# Designing an antibody Fv against a voltage-gated potassium channel

The target is a voltage-gated potassium channel from Bacillaceae, possibly just one domain of it.

Target sequence, whose residues carry no prefix: MNYTNQDHIIIIGWNKKSESAINELLKSNQKVEVVLIDTLERSPVDVSNERVHYIQGSPTEKETLYKANINKAKSVIVFSDDTIPDSSLRDAKTLNVAIVV

Starting Fv, numbered sequentially along its heavy (H:) and light (L:) chains: VH: DVQLQESGPSLVKPSQTLSLTCSVTGDSITIGFWSWIRKFPGNRLEYMGFVFFKGFTLYNPSLKSRISITRDTSKNQYYLDLNSVTTEDTATYYCANLGDAYWGQGTLVTVSA VL: DIVLTQSPATLSVTPGNSVSLSCRASQSISTLLHWYQQKSHESPRLLIKYASKLMSGIPSRFSGSGSGTDFTLSINSVETEDFGMYFCQQFRRLLFTFGGGTKLEIK

In silico complex, binder last:
Amino acid sequence: MNYTNQDHIIIIGWNKKSESAINELLKSNQKVEVVLIDTLERSPVDVSNERVHYIQGSPTEKETLYKANINKAKSVIVFSDDTIPDSSLRDAKTLNVAIVV
Amino acid sequence: DVQLQESGPSLVKPSQTLSLTCSVTGDSITIGFWSWIRKFPGNRLEYMGFVFFKGFTLYNPSLKSRISITRDTSKNQYYLDLNSVTTEDTATYYCANLGDAYWGQGTLVTVSA
Amino acid sequence: DIVLTQSPATLSVTPGNSVSLSCRASQSISTLLHWYQQKSHESPRLLIKYASKLMSGIPSRFSGSGSGTDFTLSINSVETEDFGMYFCQQFRRLLFTFGGGTKLEIK
Repeated sequence: MNYTNQDHIIIIGWNKKSESAINELLKSNQKVEVVLIDTLERSPVDVSNERVHYIQGSPTEKETLYKANINKAKSVIVFSDDTIPDSSLRDAKTLNVAIVV
Repeated sequence: DVQLQESGPSLVKPSQTLSLTCSVTGDSITIGFWSWIRKFPGNRLEYMGFVFFKGFTLYNPSLKSRISITRDTSKNQYYLDLNSVTTEDTATYYCANLGDAYWGQGTLVTVSA
Repeated sequence: DIVLTQSPATLSVTPGNSVSLSCRASQSISTLLHWYQQKSHESPRLLIKYASKLMSGIPSRFSGSGSGTDFTLSINSVETEDFGMYFCQQFRRLLFTFGGGTKLEIK
């Protein structure tokens, strides 16, 4: 399933940290759309929320990144472990790419 | 067809900076995890780090602040700088895009007085 | 960090016999594991992606299995061109990591 809008936030990796970051992004910006990328067969996020989208695939494959419309994204946040992200991730307007270790 | 080619010196003196270039043809480096990997004598592989979308990087903690990976999208090249080398940095260095399974041919860099 | 432990470190085999190589992950990586072959003076060659999917051009005597933490590369009827190093690599978490390798050598 392809995401076709722009100025969205791409979240790479599902874990406790990215779950919290998604919730904080949605809370702090009422217009932001979030696209989650993970390999899980079923979306771990509630896609009935029109601001939340899920792309199944590996982020190392360009096709997955293109399905998330990465060239039109406002920011990309990569999560590599279960650490809670700092407050700088709450303002979607200030991020282009971040990696949370 | 996508090709990656490493270039740079084959001999570097201890305490100097090792600098390598990866030239990429057949694909753009703008998107993807464009990586440096090295193989030590004894065949151990180490993932050194990558440069990603918008120039963002992540490095192996074992290399601490010695490593820098940068890119020039207008030349379709990305670069490795490894500072303060010792003889333990002697290895074959590869540039690679592991998601799409593209590897350069590798270049042996020897660190010797 | 996800540690990949390959065993055995060296595997001696007579051509024509079959072998299995093990890769164990320190935590679940689902099927996000690749197998590479590297012969002397060559770049690594991708054999199996996503634990079990044979790459085009790789002989069918190679196969991969497993998910979660335990993975196996199998070679039925080893041929002389199969000798060399074999590495597993995980793609579940950054940074990607490699196993220590298994050297397949003639008995």

All structures and binding outcomes here are computed predictions, not laboratory measurements.

## 1. H:F52Y, H:F53I and L:F96W

Weaker or stronger: the binder with H:F52Y and H:F53I in CDR-H2 and L:F96W in CDR-L3? Much weaker, by prediction.

In the starting design, our first baseline, H:F52 rests against I12 and L65, H:F53 against I70 and V76, and L:F96 against T60. The variant cannot be placed reliably on the target. Adding a hydroxyl and removing a ring may suit the hydrophobic patch poorly, or tryptophan may crowd T60, but we cannot separate these effects.

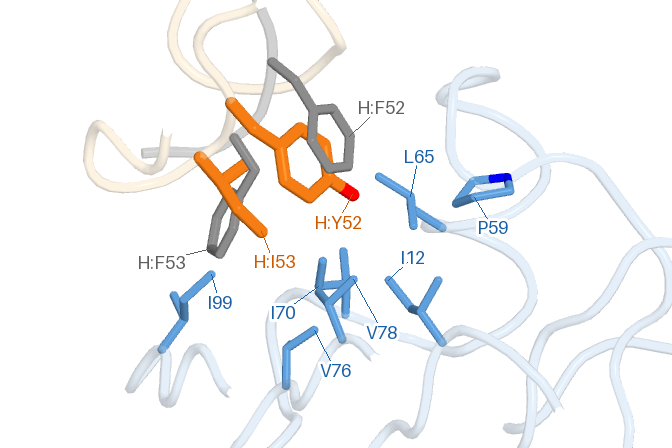
H:F52Y and H:F53I near I12, L65, I70 and V76, with old side chains gray, new ones orange and target residues blue. Here and below, any dashes link polar atoms that lie close in one sampled model; the discussion ignores those that don't recur across predictions.

## 2. H:G99L

Is H:G99L, in CDR-H3, an improvement over the baseline? No, it is predicted to be a large step backward.

The glycine just grazes the target loop at T60 and E61, and with leucine no dependable binding arrangement emerges. There may be too little room for a bulky side chain, or CDR-H3 may need glycine's backbone flexibility.

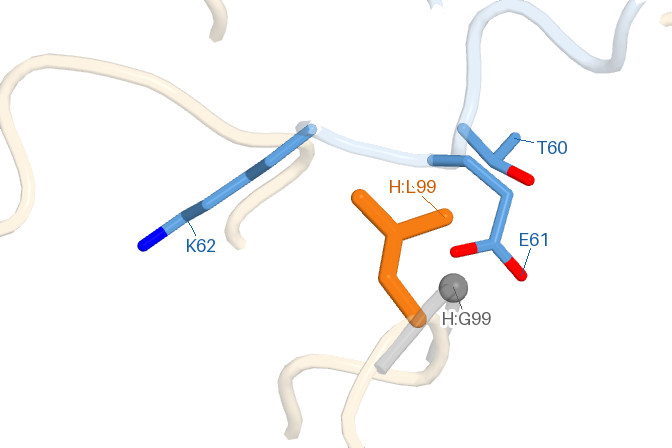
H:G99L beside T60, E61 and K62.

## 3. H:K54R and L:F91E

Do H:K54R in CDR-H2 and L:F91E in CDR-L3 do anything to binding at all? Yes, they strengthen predicted binding.

H:K54 has no lasting partner, whereas arginine hydrogen-bonds to the backbone of A73 and K74 and lies against V100 and V101. Its broad guanidinium group can donate to several carbonyls at once. Meanwhile, L:F91 only brushes T60, while glutamate forms a hydrogen bond with S58. Either or both could supply the gain, and both join the baseline.

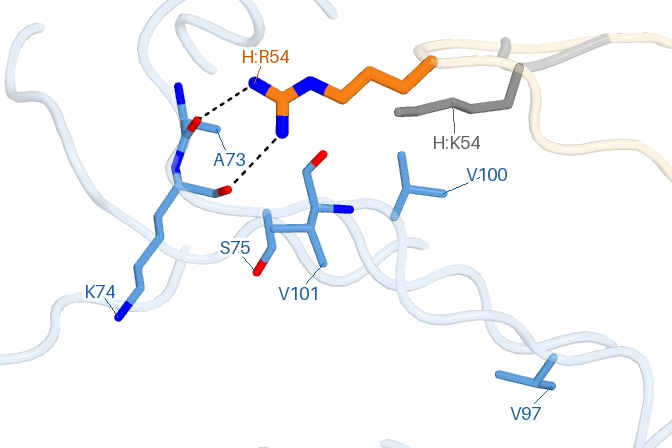
H:K54R with A73, K74, V100 and V101.

## 4. H:D100N

Weaker or stronger with H:D100N in CDR-H3? Weaker, the prediction says.

Aspartate hydrogen-bonds to the backbone of K62, while asparagine merely skims T60 and K62. The two are similar in size, so the likely explanation is that a neutral amide accepts this bond less well than a charged carboxylate.

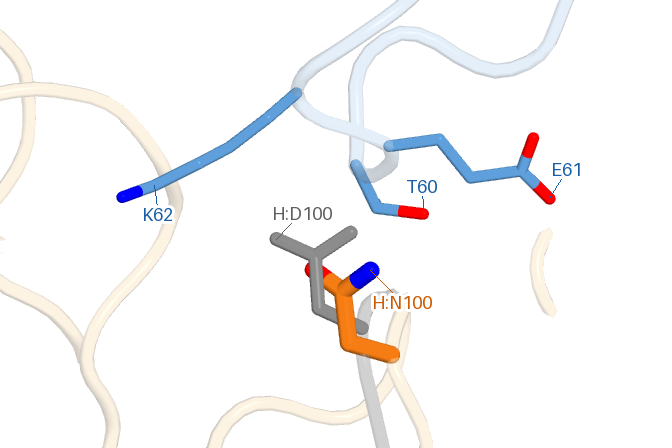
H:D100N next to T60, E61 and K62.

## 5. H:S28E, H:I31V and H:G99S

Does combining H:S28E and H:I31V in CDR-H1 with H:G99S improve on the baseline? No, modelled binding declines.

H:S28 makes a backbone hydrogen bond with K62 that disappears with glutamate. H:I31 nestles against the helical residues L65, Y66 and I70, while valine, one carbon smaller, only grazes that surface. H:S99 and L:E91 each gain a hydrogen bond with T60, apparently too little to compensate. No single mutation can be blamed, and none is kept.

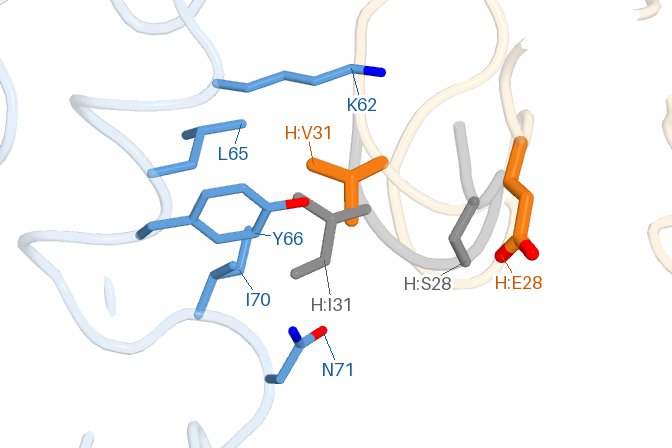
H:I31V and H:S28E with K62, L65, Y66, I70 and N71.

## 6. H:F52I, H:D100Y and L:L32I

Do H:F52I, H:D100Y and the CDR-L1 mutation L:L32I change binding at all? Not really: together they are predicted to be neutral.

H:I52 gives up the ring's contacts with I12, L65 and V78. H:Y100 leans on K62 instead of bonding to its backbone, and L:I32 meets T39 as leucine does. The binder shifts, losing the H:R54 bond to A73 and the H:F56 contact with A98, but H:F33 reaches I12 and L:E91 bonds to T60. Gains and losses may cancel. The baseline stays.

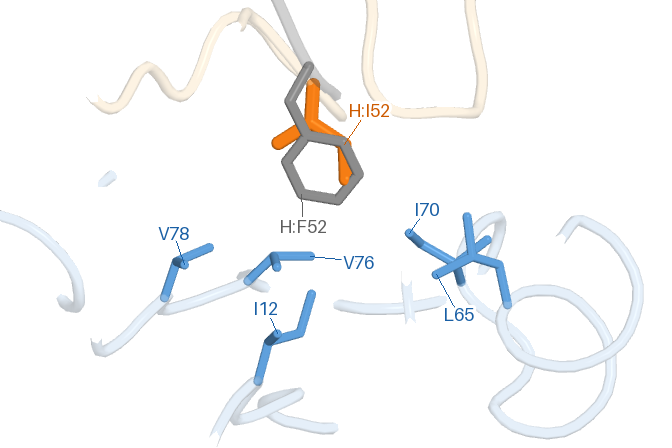
H:F52I among I12, L65, I70, V76 and V78.

## 7. L:R93T

Weaker or stronger: the binder with L:R93T in CDR-L3? Stronger, as modelled.

Arginine forms a salt bridge with D81, while threonine hardly reaches S80, so the contacts do not explain the gain. Perhaps holding a long, flexible side chain in place costs more than its bridge returns. L:T93 enters the baseline.

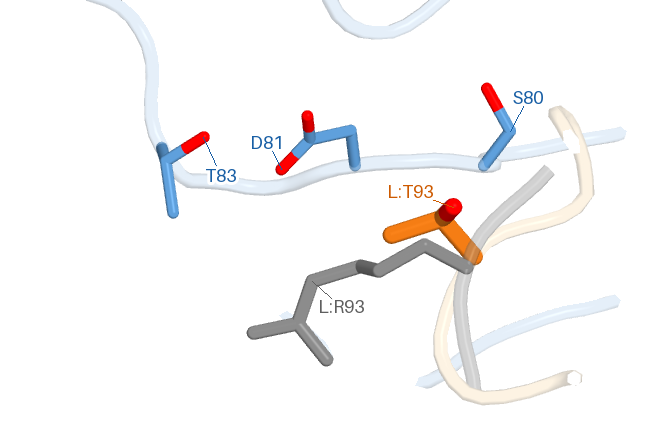
L:R93T near S80, D81 and T83.

## 8. H:R54N

Is H:R54N an improvement over this baseline? No, it is a large predicted setback.

Here arginine hydrogen-bonds to the backbone of K74 and V101 and lies along V100 and V101. Asparagine instead sits against A98, and the binder moves, with H:I31 trading L65 for K62. Asparagine can donate hydrogen bonds too, but probably lacks the reach and geometry needed here.

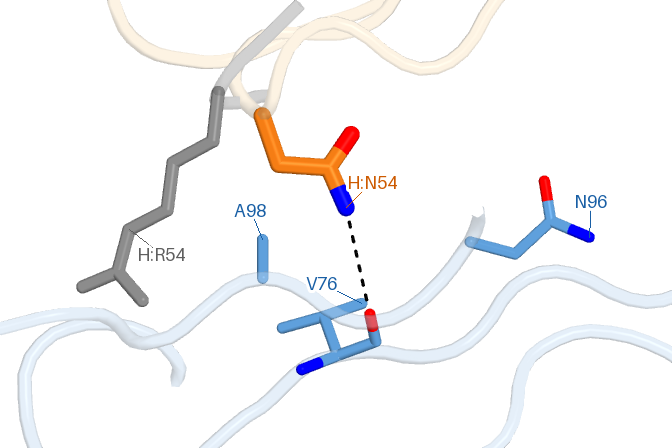
H:R54N with V76, N96 and A98, the old binder overlaid on the new pose.

## 9. H:D27W, H:R54N and H:G99S

Does H:D27W in CDR-H1, together with H:R54N and H:G99S, do anything to binding? Yes, predicted binding weakens sharply.

The baseline has a salt bridge from H:D27 to K62, the backbone bonds of H:R54, and H:G99 lightly touching T60 and E61. The variant yields no trustworthy complex to compare. Since H:R54N is very damaging alone, we learn little about the other two mutations.

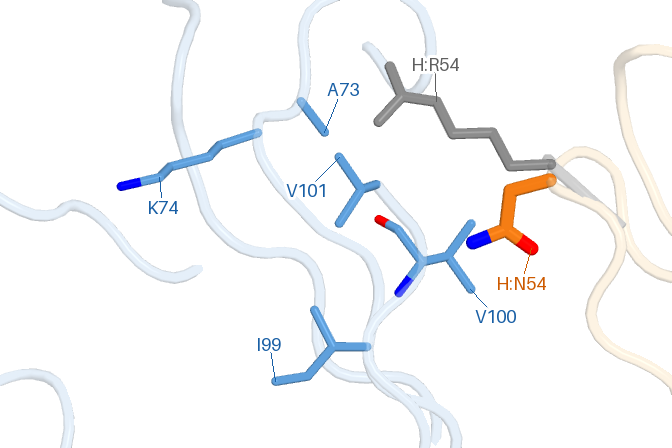
H:R54N near A73, K74, V100 and V101, the variant overlaid on the earlier design's pose.

## 10. L:T93D

Weaker or stronger with L:T93D? The computed answer is weaker.

Threonine brushes S80, and aspartate brushes both S80 and D81. No firm contact is lost, but placing one carboxylate near another plausibly brings repulsion. Neutral threonine now outperforms both a positive and a negative residue here, and it stays.

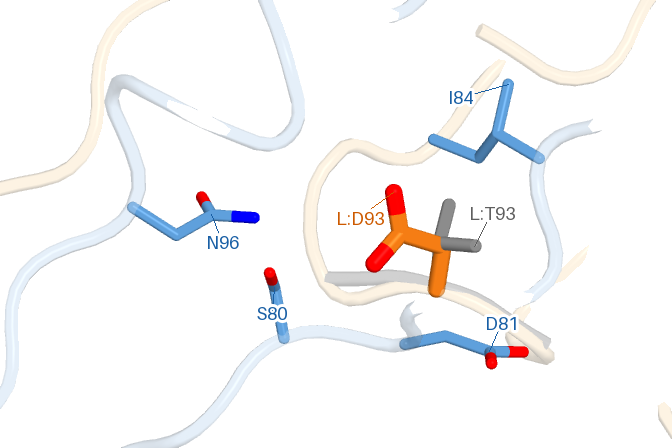
L:T93D with S80, D81, I84 and N96.

## 11. H:G32R, H:F33E and H:F52I

Is the variant with H:G32R and H:F33E in CDR-H1, plus H:F52I, an improvement? No, it is predicted to bind far less well.

In the baseline, H:G32 just reaches L65, H:F33 covers P59 and T60, and H:F52 presses against I12, L65 and I70. The variant has no reliable placement. Because H:F52I is tolerated in variant 6, suspicion falls on the new charges facing a largely nonpolar surface, though neither is tested alone.

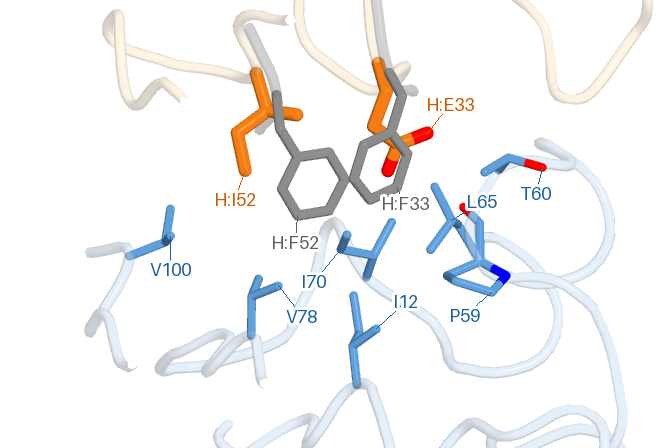
H:F52I and H:F33E near I12, P59, T60 and L65, the variant overlaid on the earlier design's pose.

## 12. H:D27N, H:F56S and H:L58Y

Do H:D27N and the CDR-H2 mutations H:F56S and H:L58Y affect binding at all? Yes, they strengthen it in the prediction.

H:N27 stays against K62, replacing the salt bridge with a hydrogen bond. H:S56 gives up phenylalanine's packing against V78, A98 and V100 and only skims V97 and I99. Neither H:L58 nor H:Y58 holds a consistent contact.

These local changes hardly explain a gain. However, the binder also resettles, bringing H:F53 onto N71 and L:L94 onto V78, so the benefit may lie in the overall fit. All three mutations are carried forward, with no individual credit assigned.

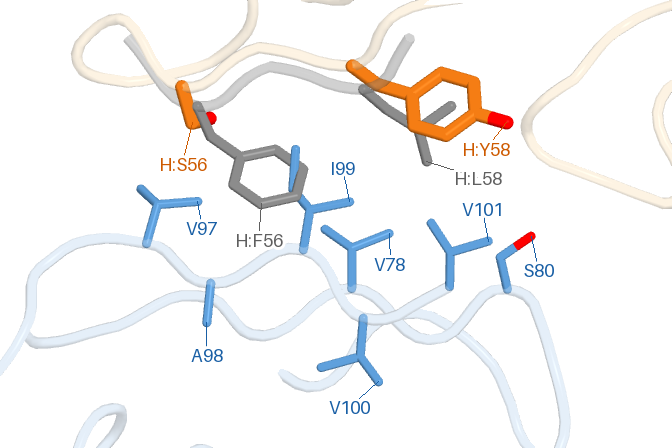
H:F56S and H:L58Y with V78, S80 and the stretch from V97 to V101.

## 13. H:R54D

Weaker or stronger: the binder with H:R54D? Far weaker, by computation.

Arginine's bonds to the backbone of A73 and K74 vanish, and aspartate rests on V97. A short carboxylate cannot donate to backbone carbonyls, which likely releases this anchor. As the binder shifts, L:R92 gains a salt bridge with D38, but H:N27 loses its packing with K62, and H:I31 with I70 and N71.

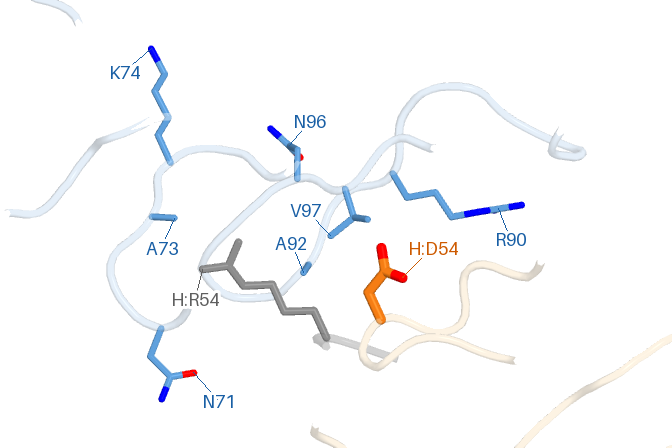
H:R54D with N71, A73, K74 and V97.

## 14. L:E91G

Does L:E91G improve on the baseline? No, predicted binding falls steeply.

Glutamate hydrogen-bonds to S58, while glycine makes no lasting contact, and nearby L:L94 loses its hold on V78. This lone mutation shows that L:E91 matters in its own right, probably through its bond and perhaps because glycine loosens CDR-L3.

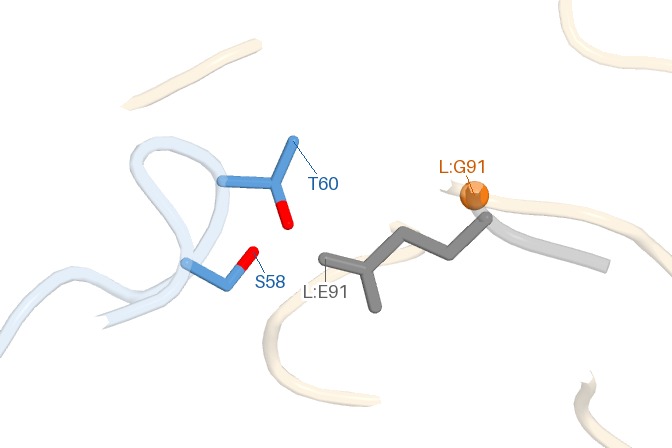
L:E91G beside S58 and T60.

## 15. H:R54K, H:S56F and L:E91G

Do H:R54K, H:S56F and L:E91G together do anything to binding? Yes, they greatly weaken modelled binding.

Lysine keeps the positive charge but not the bonds to A73 and K74, and glycine again loses S58. H:F56 merely grazes K93 and N96, where serine grazes V97 and I99. The shifted binder gains the L:R92 salt bridge with D38, while H:I31 and H:F53 leave N71 and L:L94 leaves V78. L:E91G alone could account for a large loss, so the others' shares are uncertain.

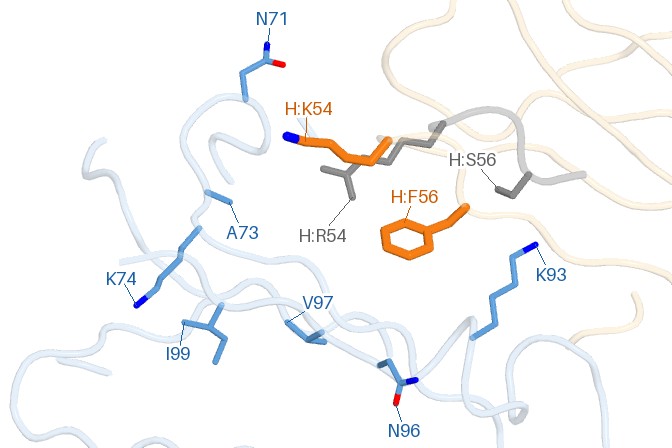
H:R54K and H:S56F with A73, K74, K93, N96, V97 and I99.

## What does this target want from a binder?

The best design is variant 12, predicted to bind far better than the start, with a confidently modelled interface. It carries H:D27N, H:K54R, H:F56S, H:L58Y, L:F91E and L:R93T.

Its sequence: VH: DVQLQESGPSLVKPSQTLSLTCSVTGNSITIGFWSWIRKFPGNRLEYMGFVFFRGSTYYNPSLKSRISITRDTSKNQYYLDLNSVTTEDTATYYCANLGDAYWGQGTLVTVSA VL: DIVLTQSPATLSVTPGNSVSLSCRASQSISTLLHWYQQKSHESPRLLIKYASKLMSGIPSRFSGSGSGTDFTLSINSVETEDFGMYFCQQERTLLFTFGGGTKLEIK

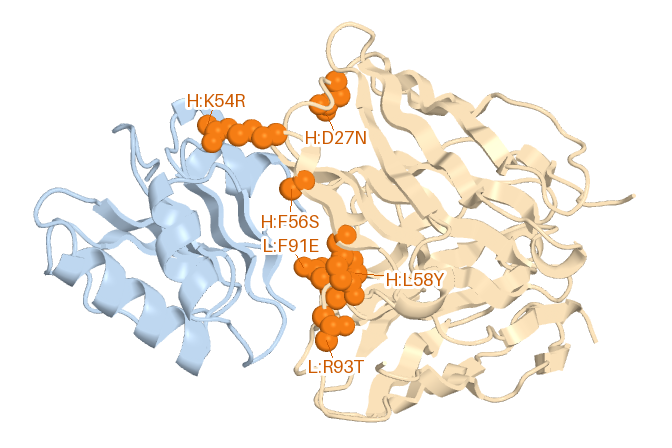
The whole final complex, with the target pale blue, the binder pale orange and side chains that differ from the start as orange spheres.

The predictions favor a hydrophobic center: H:I31 against the helical surface at L65, Y66 and I70, H:F33 over P59 and T60, H:F52 on I12, V76 and V78, and H:F53 on I70, N71 and V76. These positions change only in combinations, so their individual requirements are less certain.

Around that center, the predictions favor specific hydrogen bonds. The clearest cases are arginine at H:54 for the backbone of A73 and K74, and glutamate at L:91 for S58. Aspartate at H:100 suits the K62 backbone better than asparagine does. H:N27 and H:S28 also bond to K62, while L:K49 and L:Y50 engage E61. Near S80 and D81, small, neutral threonine is preferred at L:93.

They disfavor short replacements for H:R54, glycine at L:91, leucine at H:99, an acid near D81 and, more tentatively, charges in the hydrophobic center. A salt bridge is not automatically worth keeping, since two of the predicted improvements give one up.